# Substitutions in a nanobody against trimethylguanosine synthase

An arginine, long and positively charged, stands on a strand of trimethylguanosine synthase, at a site where strands and helices present a mix of aromatic, aliphatic and polar side chains. This protein is the target, and the binder is a nanobody.

Target sequence: MATPEKKSIVIDAFAGAGGNAIAFAQSTKWKRVYAIEKDPAILECAKHNAKIYGVEDKITWFQGDCFDILKNQLKDLAPYSVIFASPPWGGPGYRSNSVFNLSNMEPYSIETLYSEFSAFTTDMALFLPRTSDLRQLAALAKNGSKVMVMHYCMDGASKALCAYYGDLKFE

Starting nanobody: DVQLVESGGGVVQPGGSLRLSCVASGYTSDLFMMGWYRQAPGKEREKVAHIYTNGIAIYADSAKGRFTISRDESKNTVYLQMNSLRPEDTAAYYCRAWNSITGKDYWGQGTLVTVSS

Computed backbone of the complex, before any changes:
Amino acid sequence: MATPEKKSIVIDAFAGAGGNAIAFAQSTKWKRVYAIEKDPAILECAKHNAKIYGVEDKITWFQGDCFDILKNQLKDLAPYSVIFASPPWGGPGYRSNSVFNLSNMEPYSIETLYSEFSAFTTDMALFLPRTSDLRQLAALAKNGSKVMVMHYCMDGASKALCAYYGDLKFE
Amino acid sequence: DVQLVESGGGVVQPGGSLRLSCVASGYTSDLFMMGWYRQAPGKEREKVAHIYTNGIAIYADSAKGRFTISRDESKNTVYLQMNSLRPEDTAAYYCRAWNSITGKDYWGQGTLVTVSS
Repeated sequence: MATPEKKSIVIDAFAGAGGNAIAFAQSTKWKRVYAIEKDPAILECAKHNAKIYGVEDKITWFQGDCFDILKNQLKDLAPYSVIFASPPWGGPGYRSNSVFNLSNMEPYSIETLYSEFSAFTTDMALFLPRTSDLRQLAALAKNGSKVMVMHYCMDGASKALCAYYGDLKFE
Repeated sequence: DVQLVESGGGVVQPGGSLRLSCVASGYTSDLFMMGWYRQAPGKEREKVAHIYTNGIAIYADSAKGRFTISRDESKNTVYLQMNSLRPEDTAAYYCRAWNSITGKDYWGQGTLVTVSS
């Protein structure tokens, strides 16, 4: 059975220009950082940024669709891995005090993201709007599982939240 | 492009040992996974073992406890140490590599392992 120390790989499913992957690589928490980006030009920028920050040797890059890579080439590594995702949100719905309906995320709804990622592992962290509908987040944690929600703050103000599923713990 | 060349196959008695080697040459950067597959006559090709750049090794049930995969990154070489060989291990053994950037799979030509008394 996998233990917390066996989960030493973090997979950044939407790597973009590498910001989160670089932060994970600068941390001492992870033995390996895997970063997935389908756009080759953006991936090249991410590699360049990692070189500037001196962590290029700590990150393994994957070009392609994260769902395909997770399902196929990374499948056997699921017991050692957690998923981090900062998906596109599809709009500025959080700028008011209104609750943001996560089913309206584009191109992927929260249900689609959770379904695809949980087929690989339920140990995932989702970076989401600060106004996210917490009931939707709780509803994803089926069969008595729990979700932990933590606010990401900058300059003393909440900017986003991170929802943790599975055996992941805030530390 | 990448070329994979296997060696170390041969004929061995049951209970014996063999060590297979696979050398990768050409554009070998970003080979995330290397591994061994085998195909016995009349059967489908099957996974024997994978090894990843992080050092994790994954084995088929038939290989666990008898076979050990290892990887020398400096030599772009993957090894399969096969101990306690049985007649059902008789097969052509193929090296595989997968590139995480290009998405390409590479296969070697195979090396024959025959286990017979």

All structures and binding effects described here are computed predictions, and none has been measured. Residues are numbered sequentially along each chain, not by an antibody scheme. Every substitution is in the binder, whose recognition loops are CDR1, CDR2 and CDR3. Each design is made from, and compared with, the best one so far, called the parent.

## Design 1

Problem: What do S29->P in CDR1 and N54->A in CDR2 do to the starting nanobody?

Solution: The design ranks far worse. In the parent, S29 makes no lasting target contact, while N54 rests against target R32 and hydrogen-bonds to target Y34. The variant cannot be placed reliably on the target. Losing the amide's hydrogen bond is a plausible cause, but proline could also disturb CDR1.

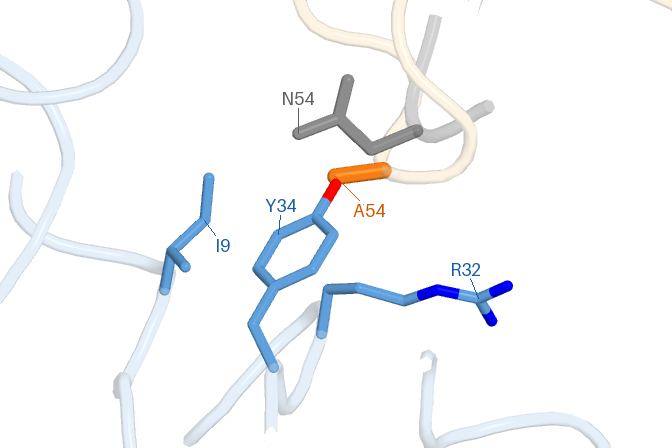
N54->A beside target I9, R32 and Y34, with the old side chain gray, the new one orange and target residues blue, as in all close-ups. Only one of the repeated predictions is pictured each time, with dashes for its possible hydrogen bonds; some don't hold up in repeat predictions, and the text doesn't count them.

## Design 2

Problem: How does N54->I fare alongside W98->R and S100->Y in CDR3?

Solution: The predicted loss is large, and no dependable binding position emerges. Isoleucine cannot reproduce N54's side-chain bond to target Y34. The parent's W98 lies against target F62 and Q73, while its S100 touches target F62 and hydrogen-bonds to the backbone of target W61 and Q63. Any of the replacements could be responsible.

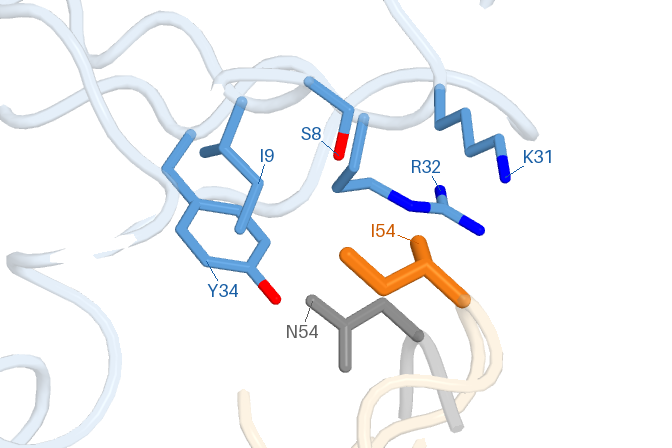
N54->I with target I9, K31, R32 and Y34.

## Design 3

Problem: What happens with N54->S alone?

Solution: It ranks worse. Serine still touches target R32 and adds a backbone hydrogen bond to it, but the bond to target Y34 disappears. Binder Y52 also gains a bond to the backbone of target Q73. These additions apparently fail to compensate, suggesting that target Y34 needs a polar partner with enough reach.

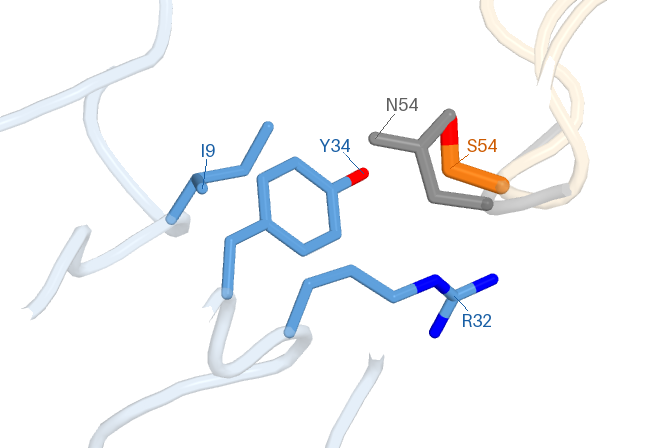
N54->S near target I9, R32 and Y34.

## Design 4

Problem: How does an aromatic ring in CDR2, through I56->F, affect the ranking?

Solution: This is a far poorer predicted binder. Both side chains lie against target L77 and Y80, so the contacts do not explain the drop. Branched isoleucine may simply fit this hydrophobic patch more closely than a flat ring.

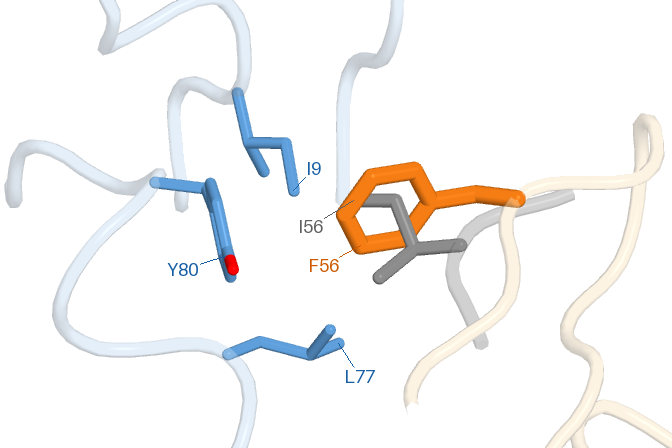
I56->F with target I9, L77 and Y80.

## Design 5

Problem: What follows from T53->W in CDR2?

Solution: A large predicted loss follows. Threonine only grazes target T60, and with tryptophan there is no trustworthy model of the complex. The indole may be too bulky here: a residue that makes little contact does not necessarily have spare room around it.

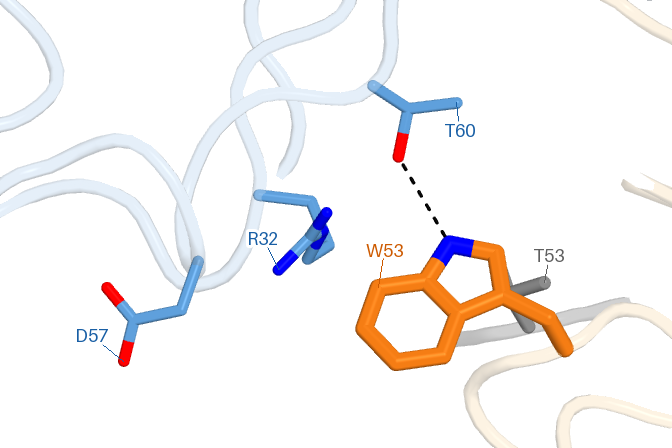
T53->W near target R32, D57 and T60.

## Design 6

Problem: Where do I56->W and I58->N in CDR2, plus W98->T in CDR3, leave the design?

Solution: It ranks far worse, and its placement is uncertain. In the parent, I56 covers target L77 and Y80, I58 meets target D76, and W98 meets target F62 and Q73. Enlarging one hydrophobic side chain and making the others polar probably disrupts this packing, though the effects cannot be separated.

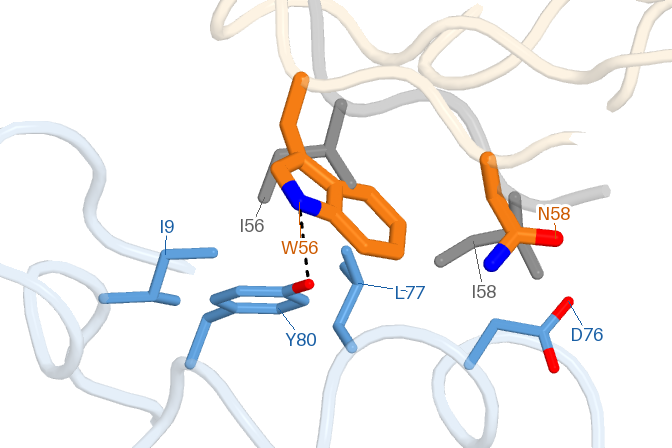
I56->W and I58->N with target I9, D76, L77 and Y80.

## Design 7

Problem: What is the effect of Y52->G in CDR2?

Solution: The result is a much poorer predicted binder. Tyrosine leans on target L77, whereas the glycine variant finds no convincing position on the target. Glycine removes the ring and loosens the backbone, and either could matter.

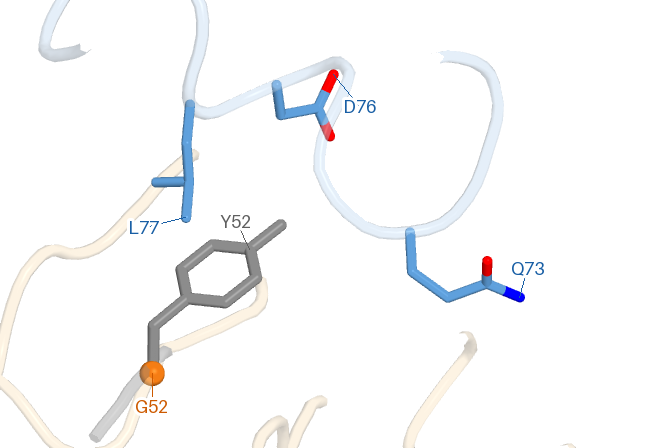
Y52->G laid onto the parent's pose, with target Q73, D76 and L77.

## Design 8

Problem: How do F32->Y in CDR1 and T53->D in CDR2 compare with the parent, still the starting nanobody?

Solution: Together they give a predicted gain. Where threonine hardly reached target T60, D53 forms a salt bridge with target R32 and hydrogen-bonds to target Y34 and T60. A carboxylate suits this cluster of positive charge and hydroxyl groups. Binder Y32 keeps phenylalanine's packing against target Y34, T60, F62, L74 and L77, and now also touches target Q73 and bonds to its backbone.

Elsewhere, binder D30 gains a salt bridge with target K47, and binder Y52 gains packing and a hydrogen bond with target D76. Neither substitution can take sole credit, and both pass into the new parent.

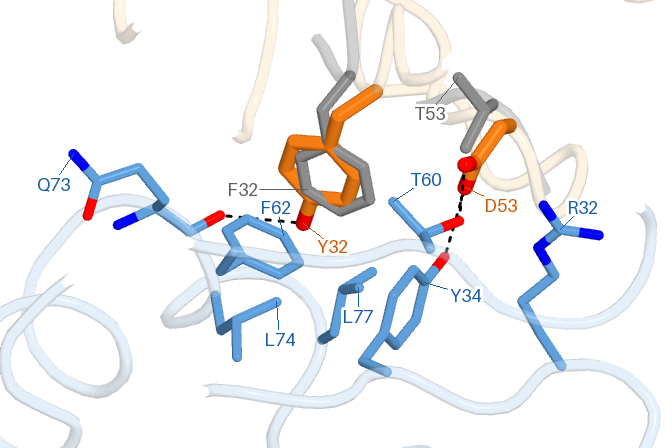
F32->Y and T53->D among target R32, Y34, T60, F62 and Q73.

## Design 9

Problem: What comes of combining S29->P and M33->I in CDR1 with N99->S in CDR3?

Solution: The combination ranks worse. None of these positions holds a persistent target contact before or after, so the contacts offer no explanation. An indirect effect on loop shape is possible.

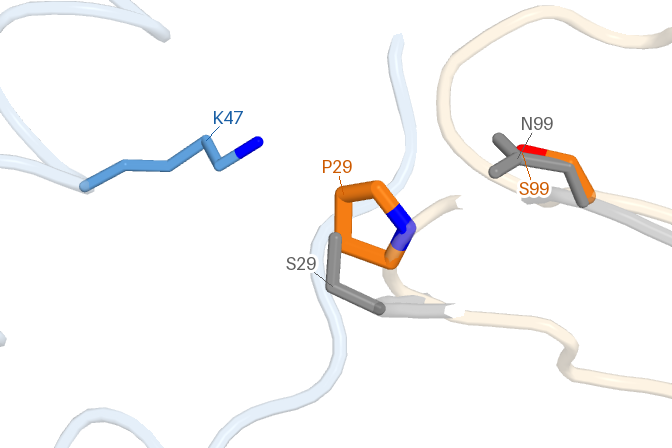
S29->P and N99->S, shown with target K47.

## Design 10

Problem: What if S29->P and M33->I come with N54->A instead?

Solution: This design ranks better and becomes the parent, carrying all three substitutions. Binder positions 29 and 33 still make no regular target contact. A54 retains asparagine's packing against target R32 and backbone bond to target K31, gives up the side-chain bond to target Y34, and adds contact with hydrophobic target I9. Meanwhile, binder Y32 loses its packing against target Y34 and L74 and its bond to target Q73.

S29->P and N54->A gave a large predicted loss in design 1. One reading is that D53 now supplies target Y34 with a partner, making the asparagine dispensable. However, binder Y32 and I33 also differ from that design, so the cause is not isolated.

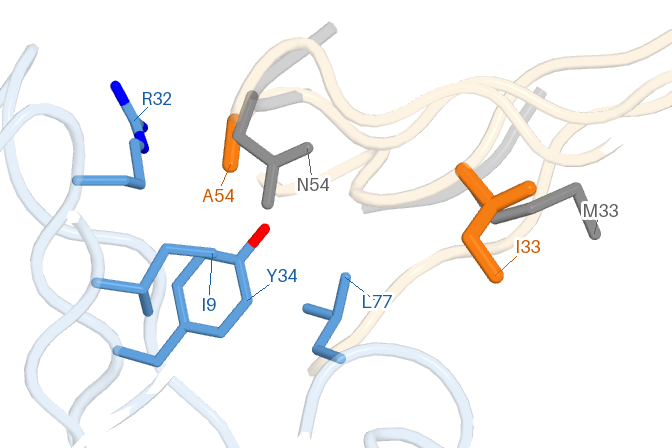
N54->A and M33->I with target I9, R32, Y34 and L77.

## Design 11

Problem: How does I101->N in CDR3 change the prediction?

Solution: It makes a poorer predicted binder. Isoleucine sits against target W61 and F62, and asparagine trades that packing for a hydrogen bond to target K47. A polar bond that competes with water may be worth less than covering the aromatic patch.

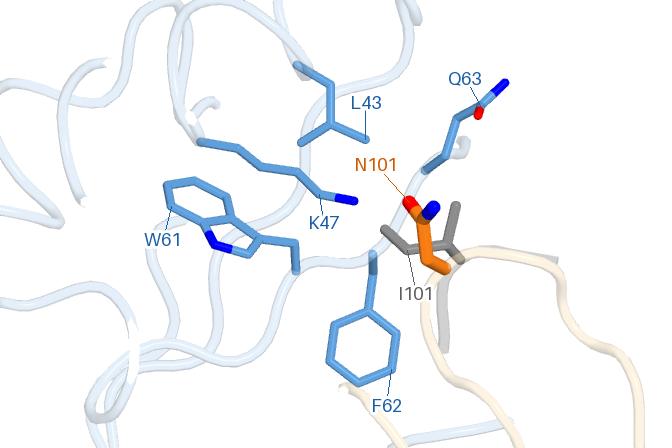
I101->N near target K47, W61 and F62.

## Design 12

Problem: What do Y52->F and D53->S in CDR2 do together with S100->Y in CDR3?

Solution: They bring a large predicted loss, with no reliable bound arrangement. Phenylalanine could in principle preserve Y52's contact with target L77, but serine cannot replace D53's salt bridge to target R32. Tyrosine may also crowd the spot where S100 meets target F62 and the backbone of target W61. Each substitution's share is unknown.

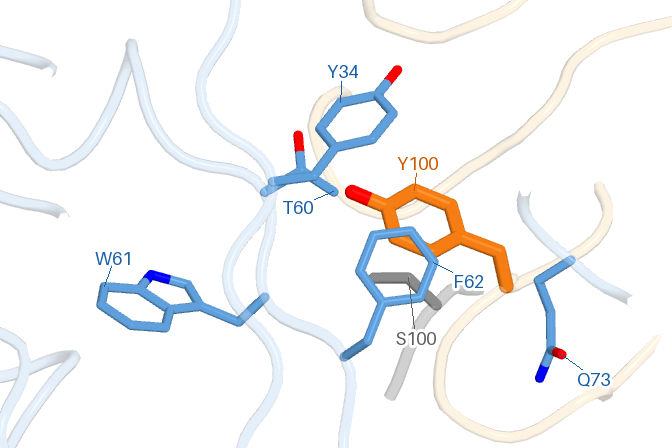
S100->Y laid onto the parent's pose, with target T60, W61 and F62.

## Design 13

Problem: Where does D53->L rank on its own?

Solution: It ranks far worse. Leucine still touches target R32, but the salt bridge is gone, as are the hydrogen bonds to target Y34 and T60. A new contact between binder I101 and target L43 does not make up the difference. Since leucine roughly resembles aspartate in shape, charge and hydrogen bonding are probably what count here.

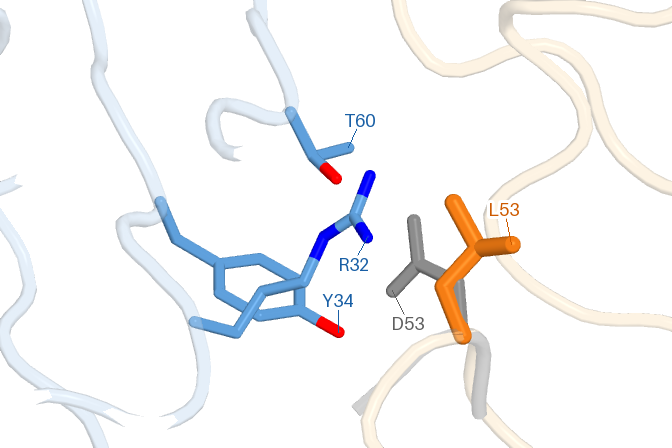
D53->L beside target R32, Y34 and T60.

## Design 14

Problem: What about the same exchange in CDR1, D30->L?

Solution: This is a predicted loss. Aspartate pairs with target K47, while leucine finds no lasting partner. That salt bridge appears useful, although the penalty is smaller than at binder position 53.

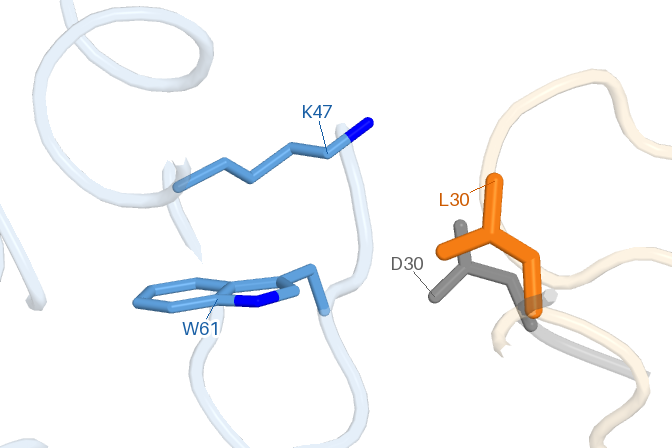
D30->L with target K47 and W61.

## Design 15

Problem: How does the parent respond to W98->Q in CDR3?

Solution: The variant is a better predicted binder and becomes the parent. Although W98 touched the target in the starting nanobody, it no longer does so consistently, and glutamine only brushes target Q73. The contacts therefore explain little. Replacing a large, unengaged hydrophobic ring with a flexible polar group may help the loop settle.

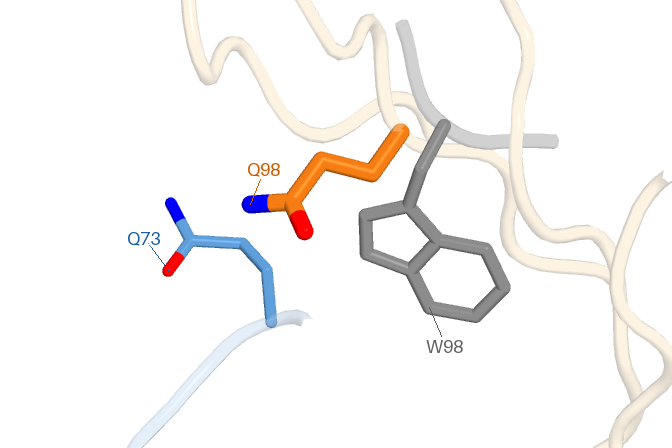
W98->Q beside target Q73.

## Design 16

Problem: What results from pairing Y52->F in CDR2 with I101->L in CDR3?

Solution: The ranking is about the same, so the parent stays. F52 loses tyrosine's hydrogen bond to the backbone of target Q73 but remains against target D76 and L77. L101 keeps the contact with target W61 and also reaches target L43 and K47. Both substitutions may be tolerated, or their effects may cancel.

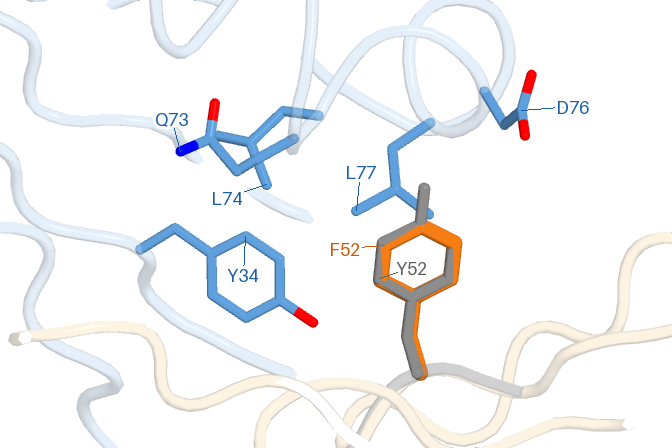
Y52->F among target Q73, D76 and L77.

## Design 17

Problem: How does one substitution in each CDR fare, namely Y32->I, I58->E and S100->Y?

Solution: The design ranks far worse and yields no credible complex. In the parent, Y32 rests against target F62 and Q73, I58 against target D76, and S100 bonds to the backbone of target W61. Loss of the ring, repulsion between glutamate and target D76, or crowding at binder position 100 could each contribute.

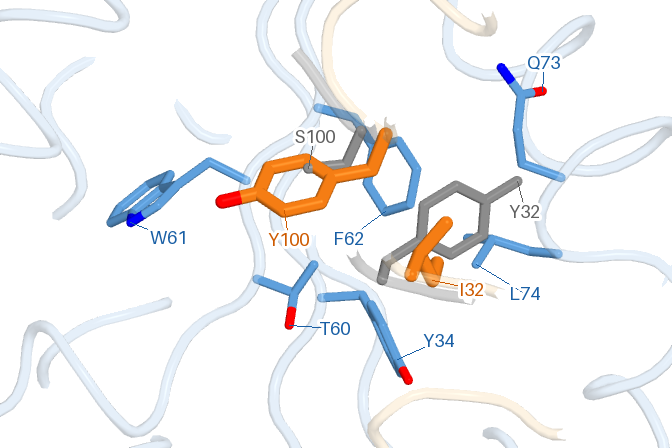
S100->Y and Y32->I with target W61, F62 and Q73.

## Design 18

Problem: What happens when A54->G in CDR2 accompanies I101->L?

Solution: Predicted binding is essentially unchanged, and the parent is kept. Alanine packs against target I9 and R32 and makes backbone hydrogen bonds with target K31 and Y34, whereas glycine only skims target K31, R32 and Y34. Leucine keeps the contact with target W61 and adds target F62, which might offset the lighter contact in CDR2.

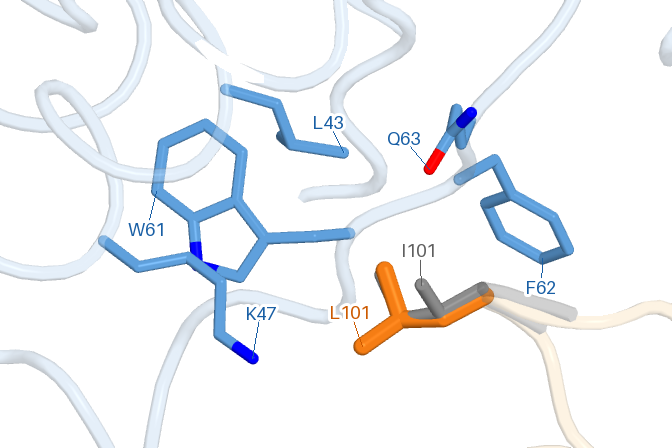
I101->L near target L43, K47, W61 and F62.

## The final design

Design 15 is the best overall. It carries S29->P, F32->Y, M33->I, T53->D, N54->A and W98->Q, ranks far better than the starting nanobody, and has a confidently predicted interface.

Final sequence: DVQLVESGGGVVQPGGSLRLSCVASGYTPDLYIMGWYRQAPGKEREKVAHIYDAGIAIYADSAKGRFTISRDESKNTVYLQMNSLRPEDTAAYYCRAQNSITGKDYWGQGTLVTVSS

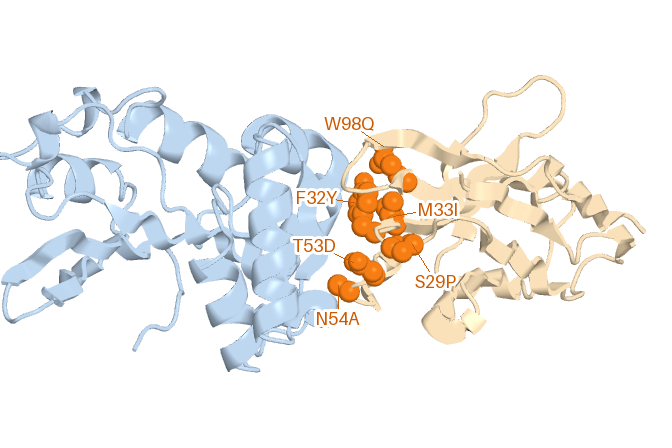
The whole final complex, with the target pale blue, the binder pale orange and side chains that differ from the start as orange spheres.

## What this target wants from a binder

The predictions favor aspartate at binder position 53, facing target R32, Y34 and T60. With it present, a small residue at position 54 appears sufficient. Further polar contacts join binder D30 to target K47, and the binder's own framework K47 and its H50 to target D76, though only D30 among these is tested.

For packing, the predictions favor aromatic rings at binder position 32, against target F62 and Q73, and at position 52, against target D76 and L77. Isoleucine suits position 56 beside target L77 and Y80, and is retained at 58. Isoleucine or leucine suits position 101 beside target W61. Binder S100 bonds to the target backbone, and glutamine is preferred to tryptophan at position 98 in this setting.

The predictions argue against hydrophobic replacements at binder positions 30 and 53, glycine at 52, bulky rings at 56 and asparagine at 101. Tyrosine at 100 is also suspect, though it appears only alongside other substitutions. Finally, they favor keeping a hydrogen-bond partner for target Y34 whenever CDR2 is changed.